The target is an HTH arsR-type domain-containing protein from unclassified Spirochaetota.

Target sequence: MNREGGSLPNPSLEREIVLLHSRVCYGVADPKRVLMLYALEKGRLCVNELAAEVRLPQPAVSRHLRVLRERGLVRTERHGPTIYYSLGDHRLIEALNLLRAVLASRLAAERELAGPGRSGRPQRPKPRTRTRRRT

Starting nanobody, numbered sequentially along the chain: QVQLQESGGGLVQPGGSLRLSCAASGRISSYNTMSWFRQAPGKEREFVAVAISGSSTTFYADSVQGRFTVSRDDAKNTVYLQMNSLKPEDTAVYYCAILELTASGLGLHYWGQGTQVTVSS

Here is the predicted structure of the unmutated complex.
Amino acid sequence: MNREGGSLPNPSLEREIVLLHSRVCYGVADPKRVLMLYALEKGRLCVNELAAEVRLPQPAVSRHLRVLRERGLVRTERHGPTIYYSLGDHRLIEALNLLRAVLASRLAAERELAGPGRSGRPQRPKPRTRTRRRT
Amino acid sequence: QVQLQESGGGLVQPGGSLRLSCAASGRISSYNTMSWFRQAPGKEREFVAVAISGSSTTFYADSVQGRFTVSRDDAKNTVYLQMNSLKPEDTAVYYCAILELTASGLGLHYWGQGTQVTVSS
Repeated sequence: MNREGGSLPNPSLEREIVLLHSRVCYGVADPKRVLMLYALEKGRLCVNELAAEVRLPQPAVSRHLRVLRERGLVRTERHGPTIYYSLGDHRLIEALNLLRAVLASRLAAERELAGPGRSGRPQRPKPRTRTRRRT
Repeated sequence: QVQLQESGGGLVQPGGSLRLSCAASGRISSYNTMSWFRQAPGKEREFVAVAISGSSTTFYADSVQGRFTVSRDDAKNTVYLQMNSLKPEDTAVYYCAILELTASGLGLHYWGQGTQVTVSS
């Protein structure tokens, strides 16, 4: 099966997938946290700045930042009374960009996103257009 | 609401080049993707290229890789498609599309009206 080239054990794929899920996938399984990661791409932000950028209340931003920090997806730096957040690893943004490209390439195949009656509105469900008509 | 205006289409000989532009008017999130699609007569609309806001990340359909280059000017909310080494098979109506990333998760999707590209001798 595996050949060890050193002193460290070879982790099983199953164990690795569990860790990937709990640390990385779970951290990005919320659109608010994904948007926060993108907001941090250009540089560090404190909670106030991040809340303004993503247009969420500071308490909600703080809770989401804790989830990200506990998983190593962001890191902190204290600057006097202020804590700044930055990306833990920019490769997460690269991975998310790949997923966004996958979504974009699927748009032509997904009719629910293409309707002109709803493409410009902040609404997801299609409108009810069935009517009782008499001819 | 957001309106998309494509321009730059036309008639060109095989081997020629064209540059398409698509400008968005109205308010859109700075966290978006801008894409190009095309639809040839009698065929389904197909993906051509995508550019990610604030990033050098781009992706292309296999059929255009190496010949087409997508780029964007985020300050103008404009996406470009440089099409080189054009072939008759590239003849289609080209559409731009924008998908927004939002805190609610589901992005709003906007389409332009299309611009005709014809590659013929």

All structures and binding effects described here are computed rather than measured.

## Mutant 1: position 106

Isoleucine in place of Leu106, in the nanobody's CDR3, leaves predicted binding about the same. The pose shifts, but neither side chain keeps a steady contact with the target. The starting design remains the parent sequence, which changes only when a mutant improves on it.

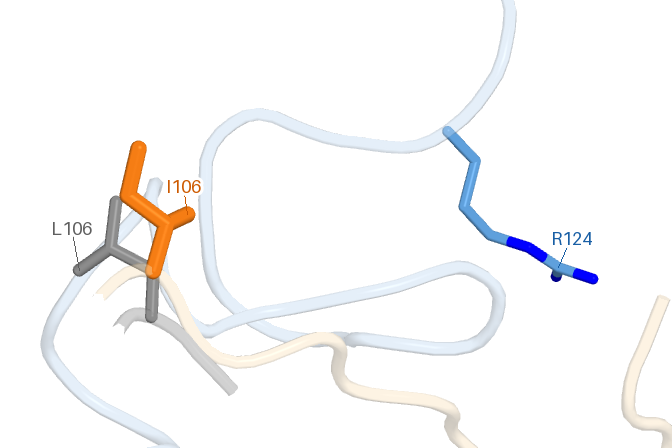
Isoleucine in place of Leu106 near target Arg124, with the old side chain gray, the new one orange and target residues blue. Dashes in these pictures mark polar contacts in a single prediction; some don't hold up in repeat predictions, and the text doesn't count them.

## Mutant 2: positions 52 and 99

Threonine in place of Ile52 (CDR2), with phenylalanine in place of Leu99 (CDR3), gives a far poorer predicted binder. In the parent, Ile52 rests against target Asn97 and Arg100, and Leu99 against target Leu103. The mutant cannot be placed reliably. Lost nonpolar surface at 52 or added bulk at 99 could be responsible.

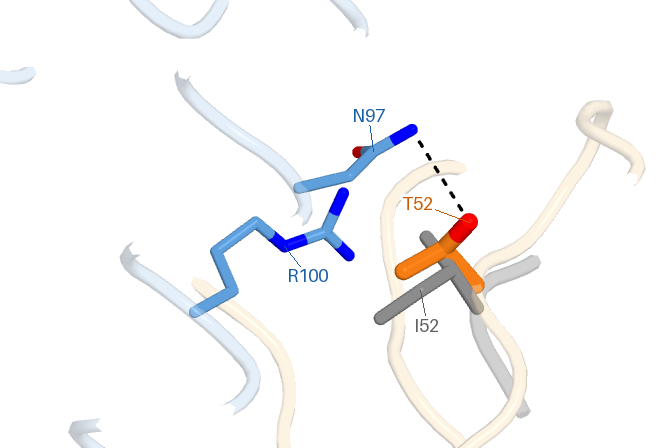
Threonine in place of Ile52, with target Asn97 and Arg100.

## Mutant 3: positions 55 and 108

Threonine in place of Ser55 (CDR2) and tyrosine in place of Leu108 (CDR3) are together expected to hurt. Thr55 turns a glancing contact with target Asn97 into a hydrogen bond. Whereas Leu108 meets target Pro122, Tyr108 lies against Ala104 and Ala108 and hydrogen-bonds to the Ala104 backbone. These bonds belong to a different pose, so they need not add to what the parent has.

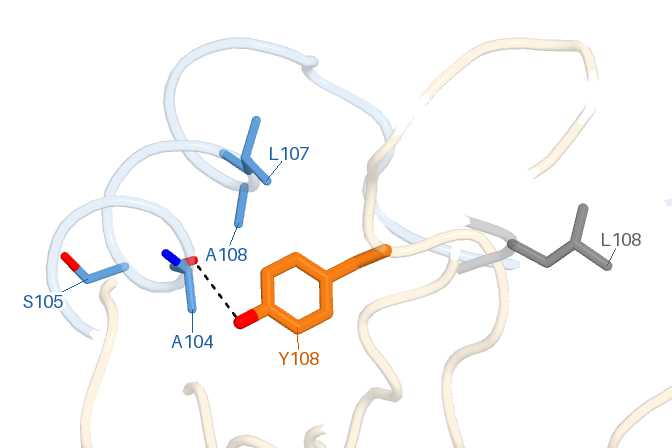
Tyrosine in place of Leu108, with the old binder laid onto the new pose beside target Ala104, Ser105, Leu107 and Ala108.

## Mutant 4: positions 31 and 106

With phenylalanine in place of Tyr31 (CDR1) and glycine in place of Leu106, the nanobody is less likely to bind, by the model. No dependable pose emerges. Tyr31 nestles against target Leu35, Tyr38, Ala39 and Glu53 and hydrogen-bonds to that glutamate. Phenylalanine lacks the hydroxyl for this bond, a plausible cause, although glycine may also loosen CDR3.

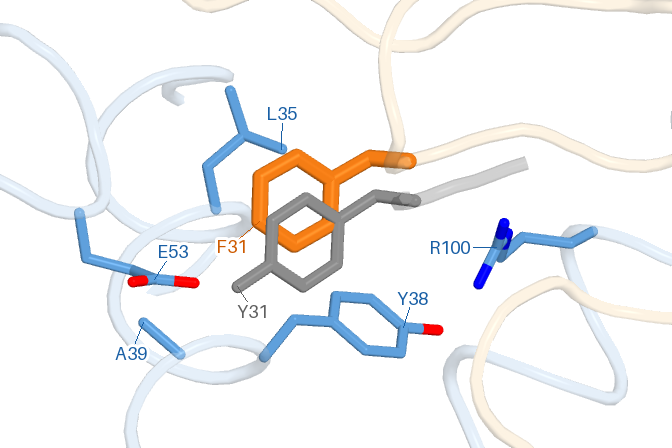
Phenylalanine in place of Tyr31, with target Leu35, Tyr38, Ala39, Glu53 and Arg100.

## Mutant 5: positions 53 and 106

Glycine in place of Ser53 (CDR2), with valine in place of Leu106, is computed to be roughly neutral. Ser53 only grazes target Arg100, and Leu106 has no lasting partner. In the shifted pose neither replacement holds a contact, so little seems lost or gained.

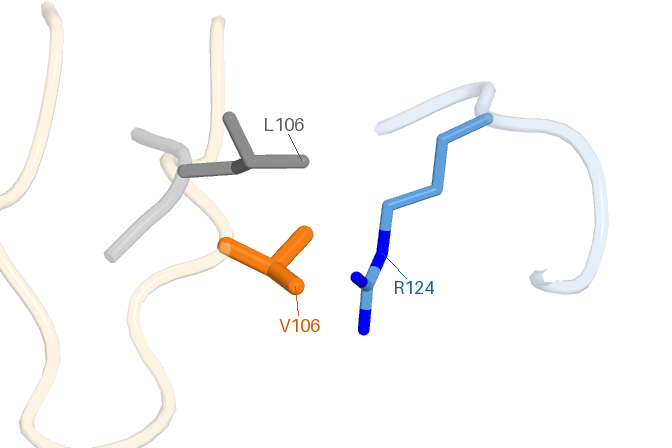
Valine in place of Leu106, near target Arg124.

## Mutant 6: positions 32 and 52

Alanine in place of Asn32 (CDR1), with phenylalanine in place of Ile52, is computed to be strongly unfavorable. The pose becomes uncertain. Both original residues engage target Arg100, Asn32 through a backbone hydrogen bond that alanine could in principle keep. An aromatic ring may fit poorly where Ile52 meets target Asn97 and Arg100, but the two effects cannot be separated.

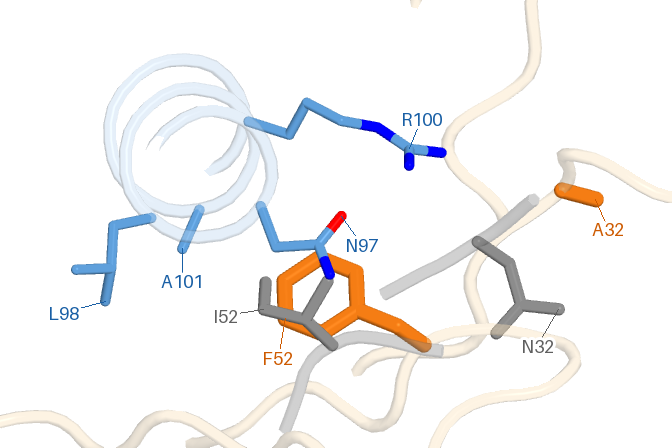
Phenylalanine in place of Ile52 and alanine in place of Asn32, with target Asn97, Leu98, Arg100 and Ala101.

## Mutant 7: positions 53 and 106

Arginine in place of Ser53 and glycine in place of Leu106 make little predicted difference. The faint contact with target Arg100 disappears, and neither new residue finds a steady partner. Since Gly106 is tolerated here, Phe31 becomes the likelier cause of the decline in mutant 4.

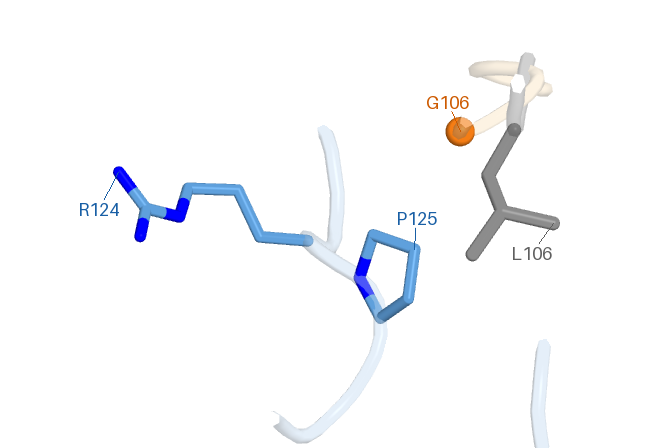
Glycine in place of Leu106, near target Arg124 and Pro125.

## Mutant 8: positions 57 and 106

Alanine in place of Thr57 (CDR2), with isoleucine in place of Leu106, yields a better predicted binder. Alanine keeps threonine's contact with target Asn97 using a smaller side chain, and Ile106 now reaches target Leu103, a natural hydrophobic partner. Ile106 alone is neutral in mutant 1, so the gain appears to need Ala57, by itself or in combination. Both mutations enter the parent sequence.

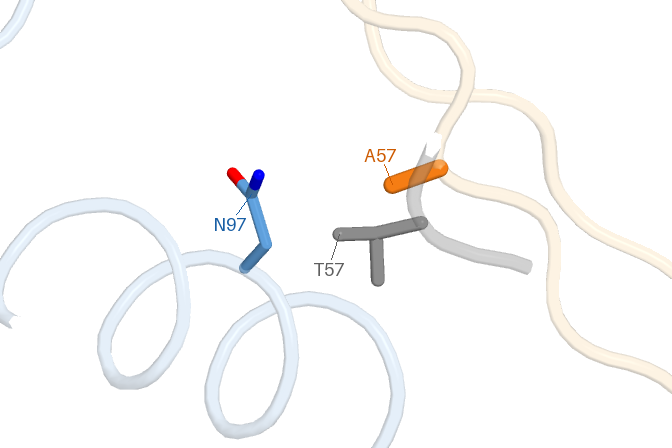
Alanine in place of Thr57, beside target Asn97.

## Mutant 9: positions 31 and 110

Tryptophan in place of Tyr31, with methionine in place of Tyr110 (CDR3), is expected to hurt. In a shifted pose, tryptophan covers the same target residues as tyrosine and adds Val54, but loses the hydrogen bond to Glu53. Position 110 trades a slight touch of target Gly120 for contact with Pro116. Broader coverage may not repay the missing bond.

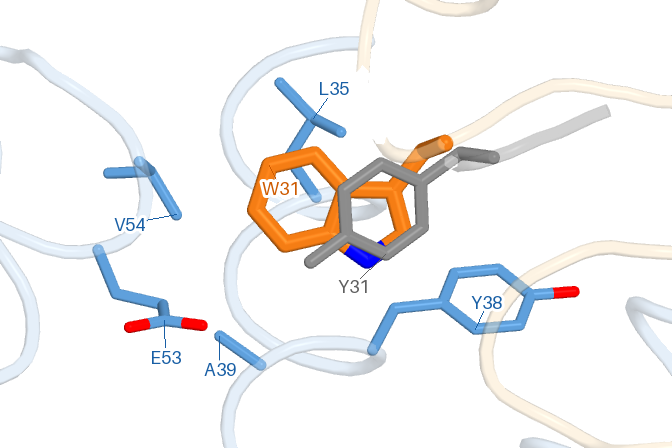
Tryptophan in place of Tyr31, with target Leu35, Tyr38, Ala39, Glu53 and Val54.

## Mutant 10: positions 31 and 109

Phenylalanine in place of Tyr31 and tyrosine in place of His109 (CDR3) make binding much less likely, by the model. No trustworthy pose is found. The hydroxyl that bonds to target Glu53 is again missing, and a larger ring may also crowd the spot where His109 meets target Leu107 and Leu113.

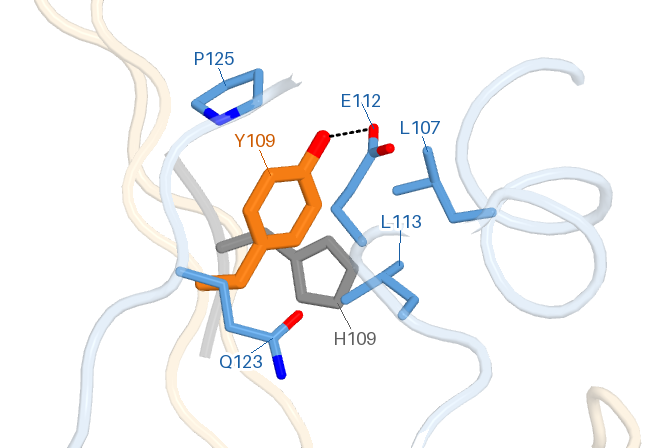
Tyrosine in place of His109, with target Leu107, Glu112, Leu113, Gln123 and Pro125.

## Mutant 11: positions 33 and 57

Proline in place of Thr33 (CDR1), with threonine in place of Ala57, produces a much poorer predicted binder. Its placement is unresolved. Thr33 only brushes target Arg100, and threonine at 57 has already proved compatible with target Asn97, so contacts explain little. Proline may distort the CDR1 backbone, compounding any cost of giving up Ala57.

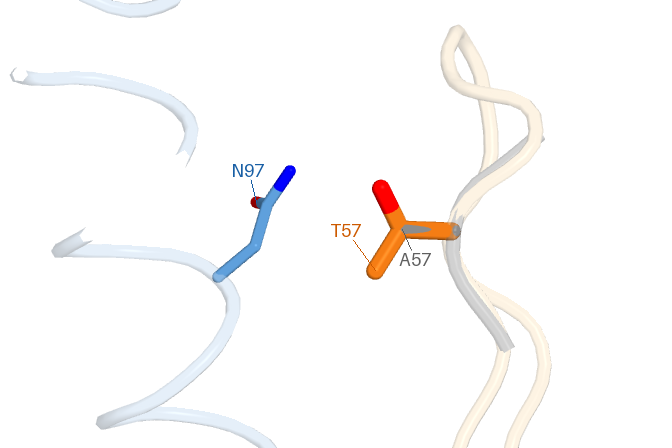
Threonine in place of Ala57 beside target Asn97, with the mutant laid onto the parent's pose.

## Mutant 12: positions 31 and 52

Histidine in place of both Tyr31 and Ile52 is expected to hurt badly. The model settles on no reliable arrangement. At 31, the shorter histidine may fail to reach target Glu53. At 52, it puts a polar ring where an aliphatic side chain lies against target Asn97 and Arg100. Either could account for the loss.

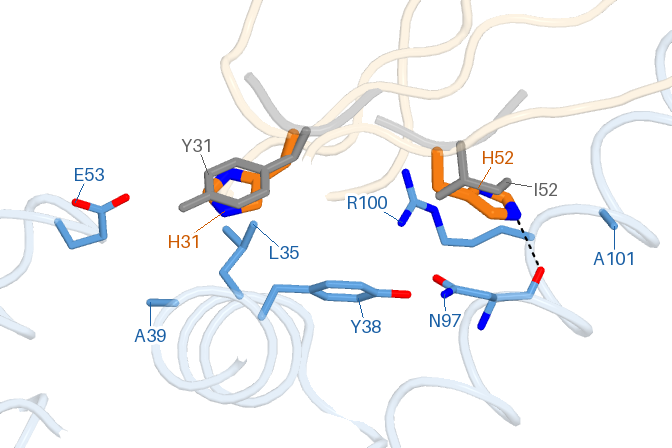
Histidine in place of Tyr31 and Ile52, with target Leu35, Tyr38, Ala39, Glu53, Asn97, Arg100 and Ala101.

## Mutant 13: position 53

Glutamine in place of Ser53 is computed to be favorable. Serine has no steady contact in this parent, whereas glutamine hydrogen-bonds to target Arg100. Its longer, neutral side chain can accept a bond from the guanidinium group, which the glycine and arginine side chains tried earlier cannot. This probably explains the gain, and Gln53 joins the parent sequence.

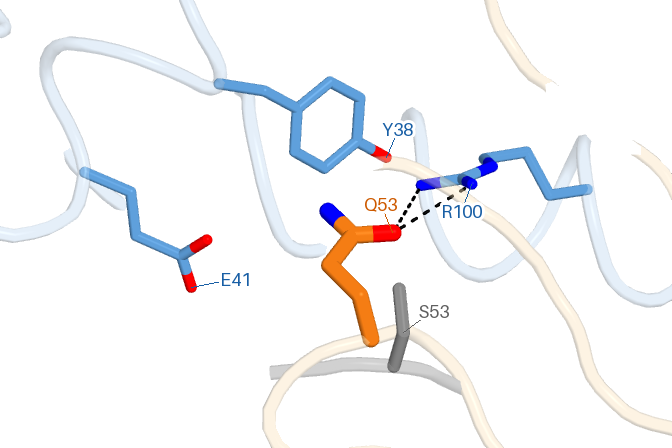
Glutamine in place of Ser53, with target Tyr38, Glu41 and Arg100.

## Mutant 14: positions 55 and 109

Glycine in place of Ser55, with proline in place of His109, is expected to help. Position 55 has no steady contact before or after. His109 touches target Leu107 and Gln123, with a backbone-to-backbone hydrogen bond to the latter. Proline gives up Gln123 and sits against Leu107 and Leu113, while the pose shifts and framework Arg45 meets target Ala108. A compact nonpolar ring plausibly suits these leucines, though glycine may contribute too. Both mutations are carried forward.

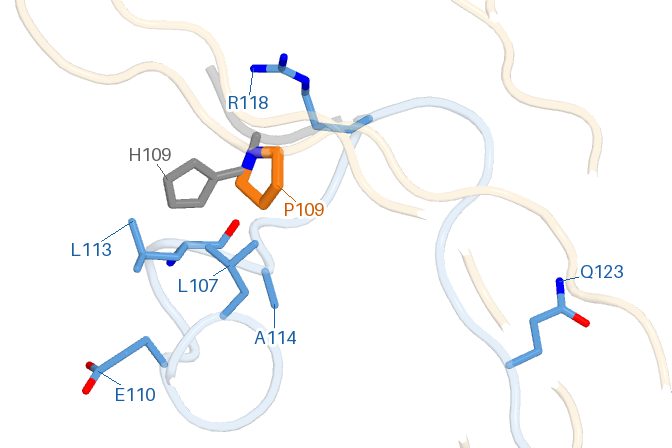
Proline in place of His109, with target Leu107, Glu110, Leu113, Ala114, Arg118 and Gln123.

## Mutant 15: positions 59 and 108

Glycine in place of Phe59 (CDR2), with isoleucine in place of Leu108, gives a poorer predicted binder. Phe59 covers target Asn97, Leu98 and Ala101, and glycine keeps none of this. Position 108 exchanges light contacts with target Glu112, Leu113 and Arg118 for Gln123. As the pose shifts, binder Tyr31 loses target Ala39 and binder Ala103 loses target Leu56. Removing the aromatic ring is the likelier cause, though it is not tested alone.

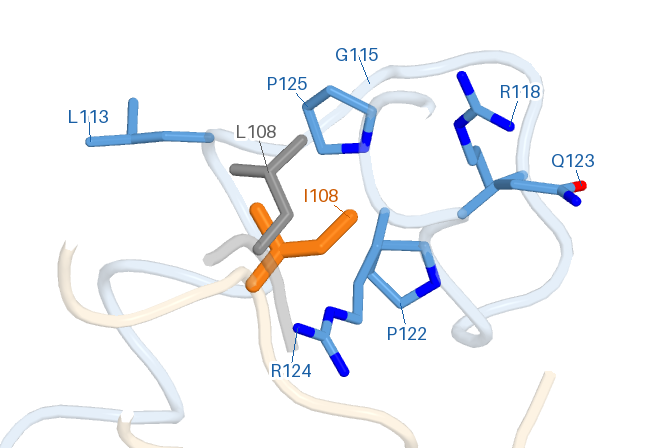
Isoleucine in place of Leu108, with target residues including Leu113, Arg118 and Gln123.

## Mutant 16: positions 104 and 110

Predicted binding is essentially unchanged by histidine in place of Ser104 (CDR3) and phenylalanine in place of Tyr110. Both residues at 104 only skim target Pro31. The pose shifts, and Phe110 loses tyrosine's packing and hydrogen bond with target Arg118. That arginine lies in a loop, whose mobility may make the bond worth little.

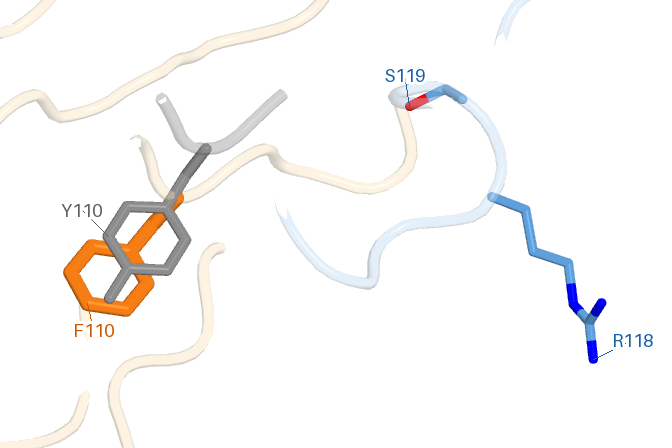
Phenylalanine in place of Tyr110, with target Arg118 and Ser119.

## What the predictions favor

Mutant 14 is the best design overall, a far better predicted binder than the start, with a confidently modelled interface. It carries Gln53, Gly55, Ala57, Ile106 and Pro109.

Final sequence: QVQLQESGGGLVQPGGSLRLSCAASGRISSYNTMSWFRQAPGKEREFVAVAIQGGSATFYADSVQGRFTVSRDDAKNTVYLQMNSLKPEDTAVYYCAILELTASGIGLPYWGQGTQVTVSS

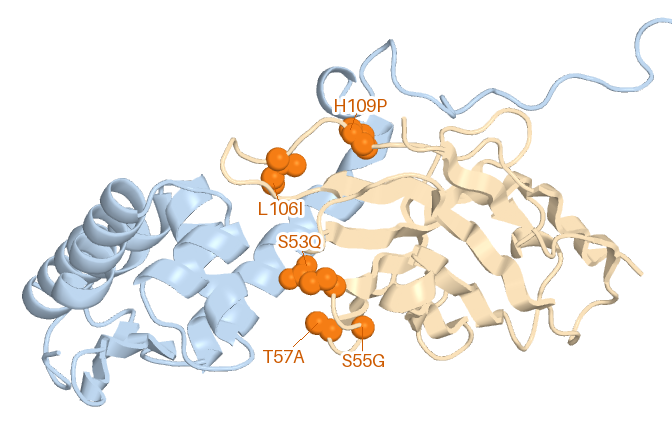
The final complex, with the target pale blue, the binder pale orange and side chains that differ from the start as orange spheres.

The predictions favor nonpolar cover along the target's helices, supported by well-placed hydrogen bonds. Binder Tyr31 supplies a ring for target Leu35, Tyr38 and Ala39 and a hydroxyl for Glu53, with binder Leu101 alongside. Around target Asn97 to Ala101, the preferred set is aliphatic Ile52, small Ala57, aromatic Phe59 and a neutral acceptor, Gln53, for Arg100. Binder Leu99, Ile106 and Pro109 present hydrophobic surface to target Leu103, Leu107 and Leu113, while framework Phe37, Phe47 and Trp111 cover the stretch from Ala104 to Ala108. The bond from binder Tyr110 to the target's Arg118 loop appears dispensable.

The predictions argue against replacing Tyr31 with other rings, putting polar or aromatic residues at 52, introducing proline at 33 or stripping the side chain from 59, although each warning rests on paired mutations. New hydrogen bonds are no assurance of better predicted binding when the whole pose changes with them.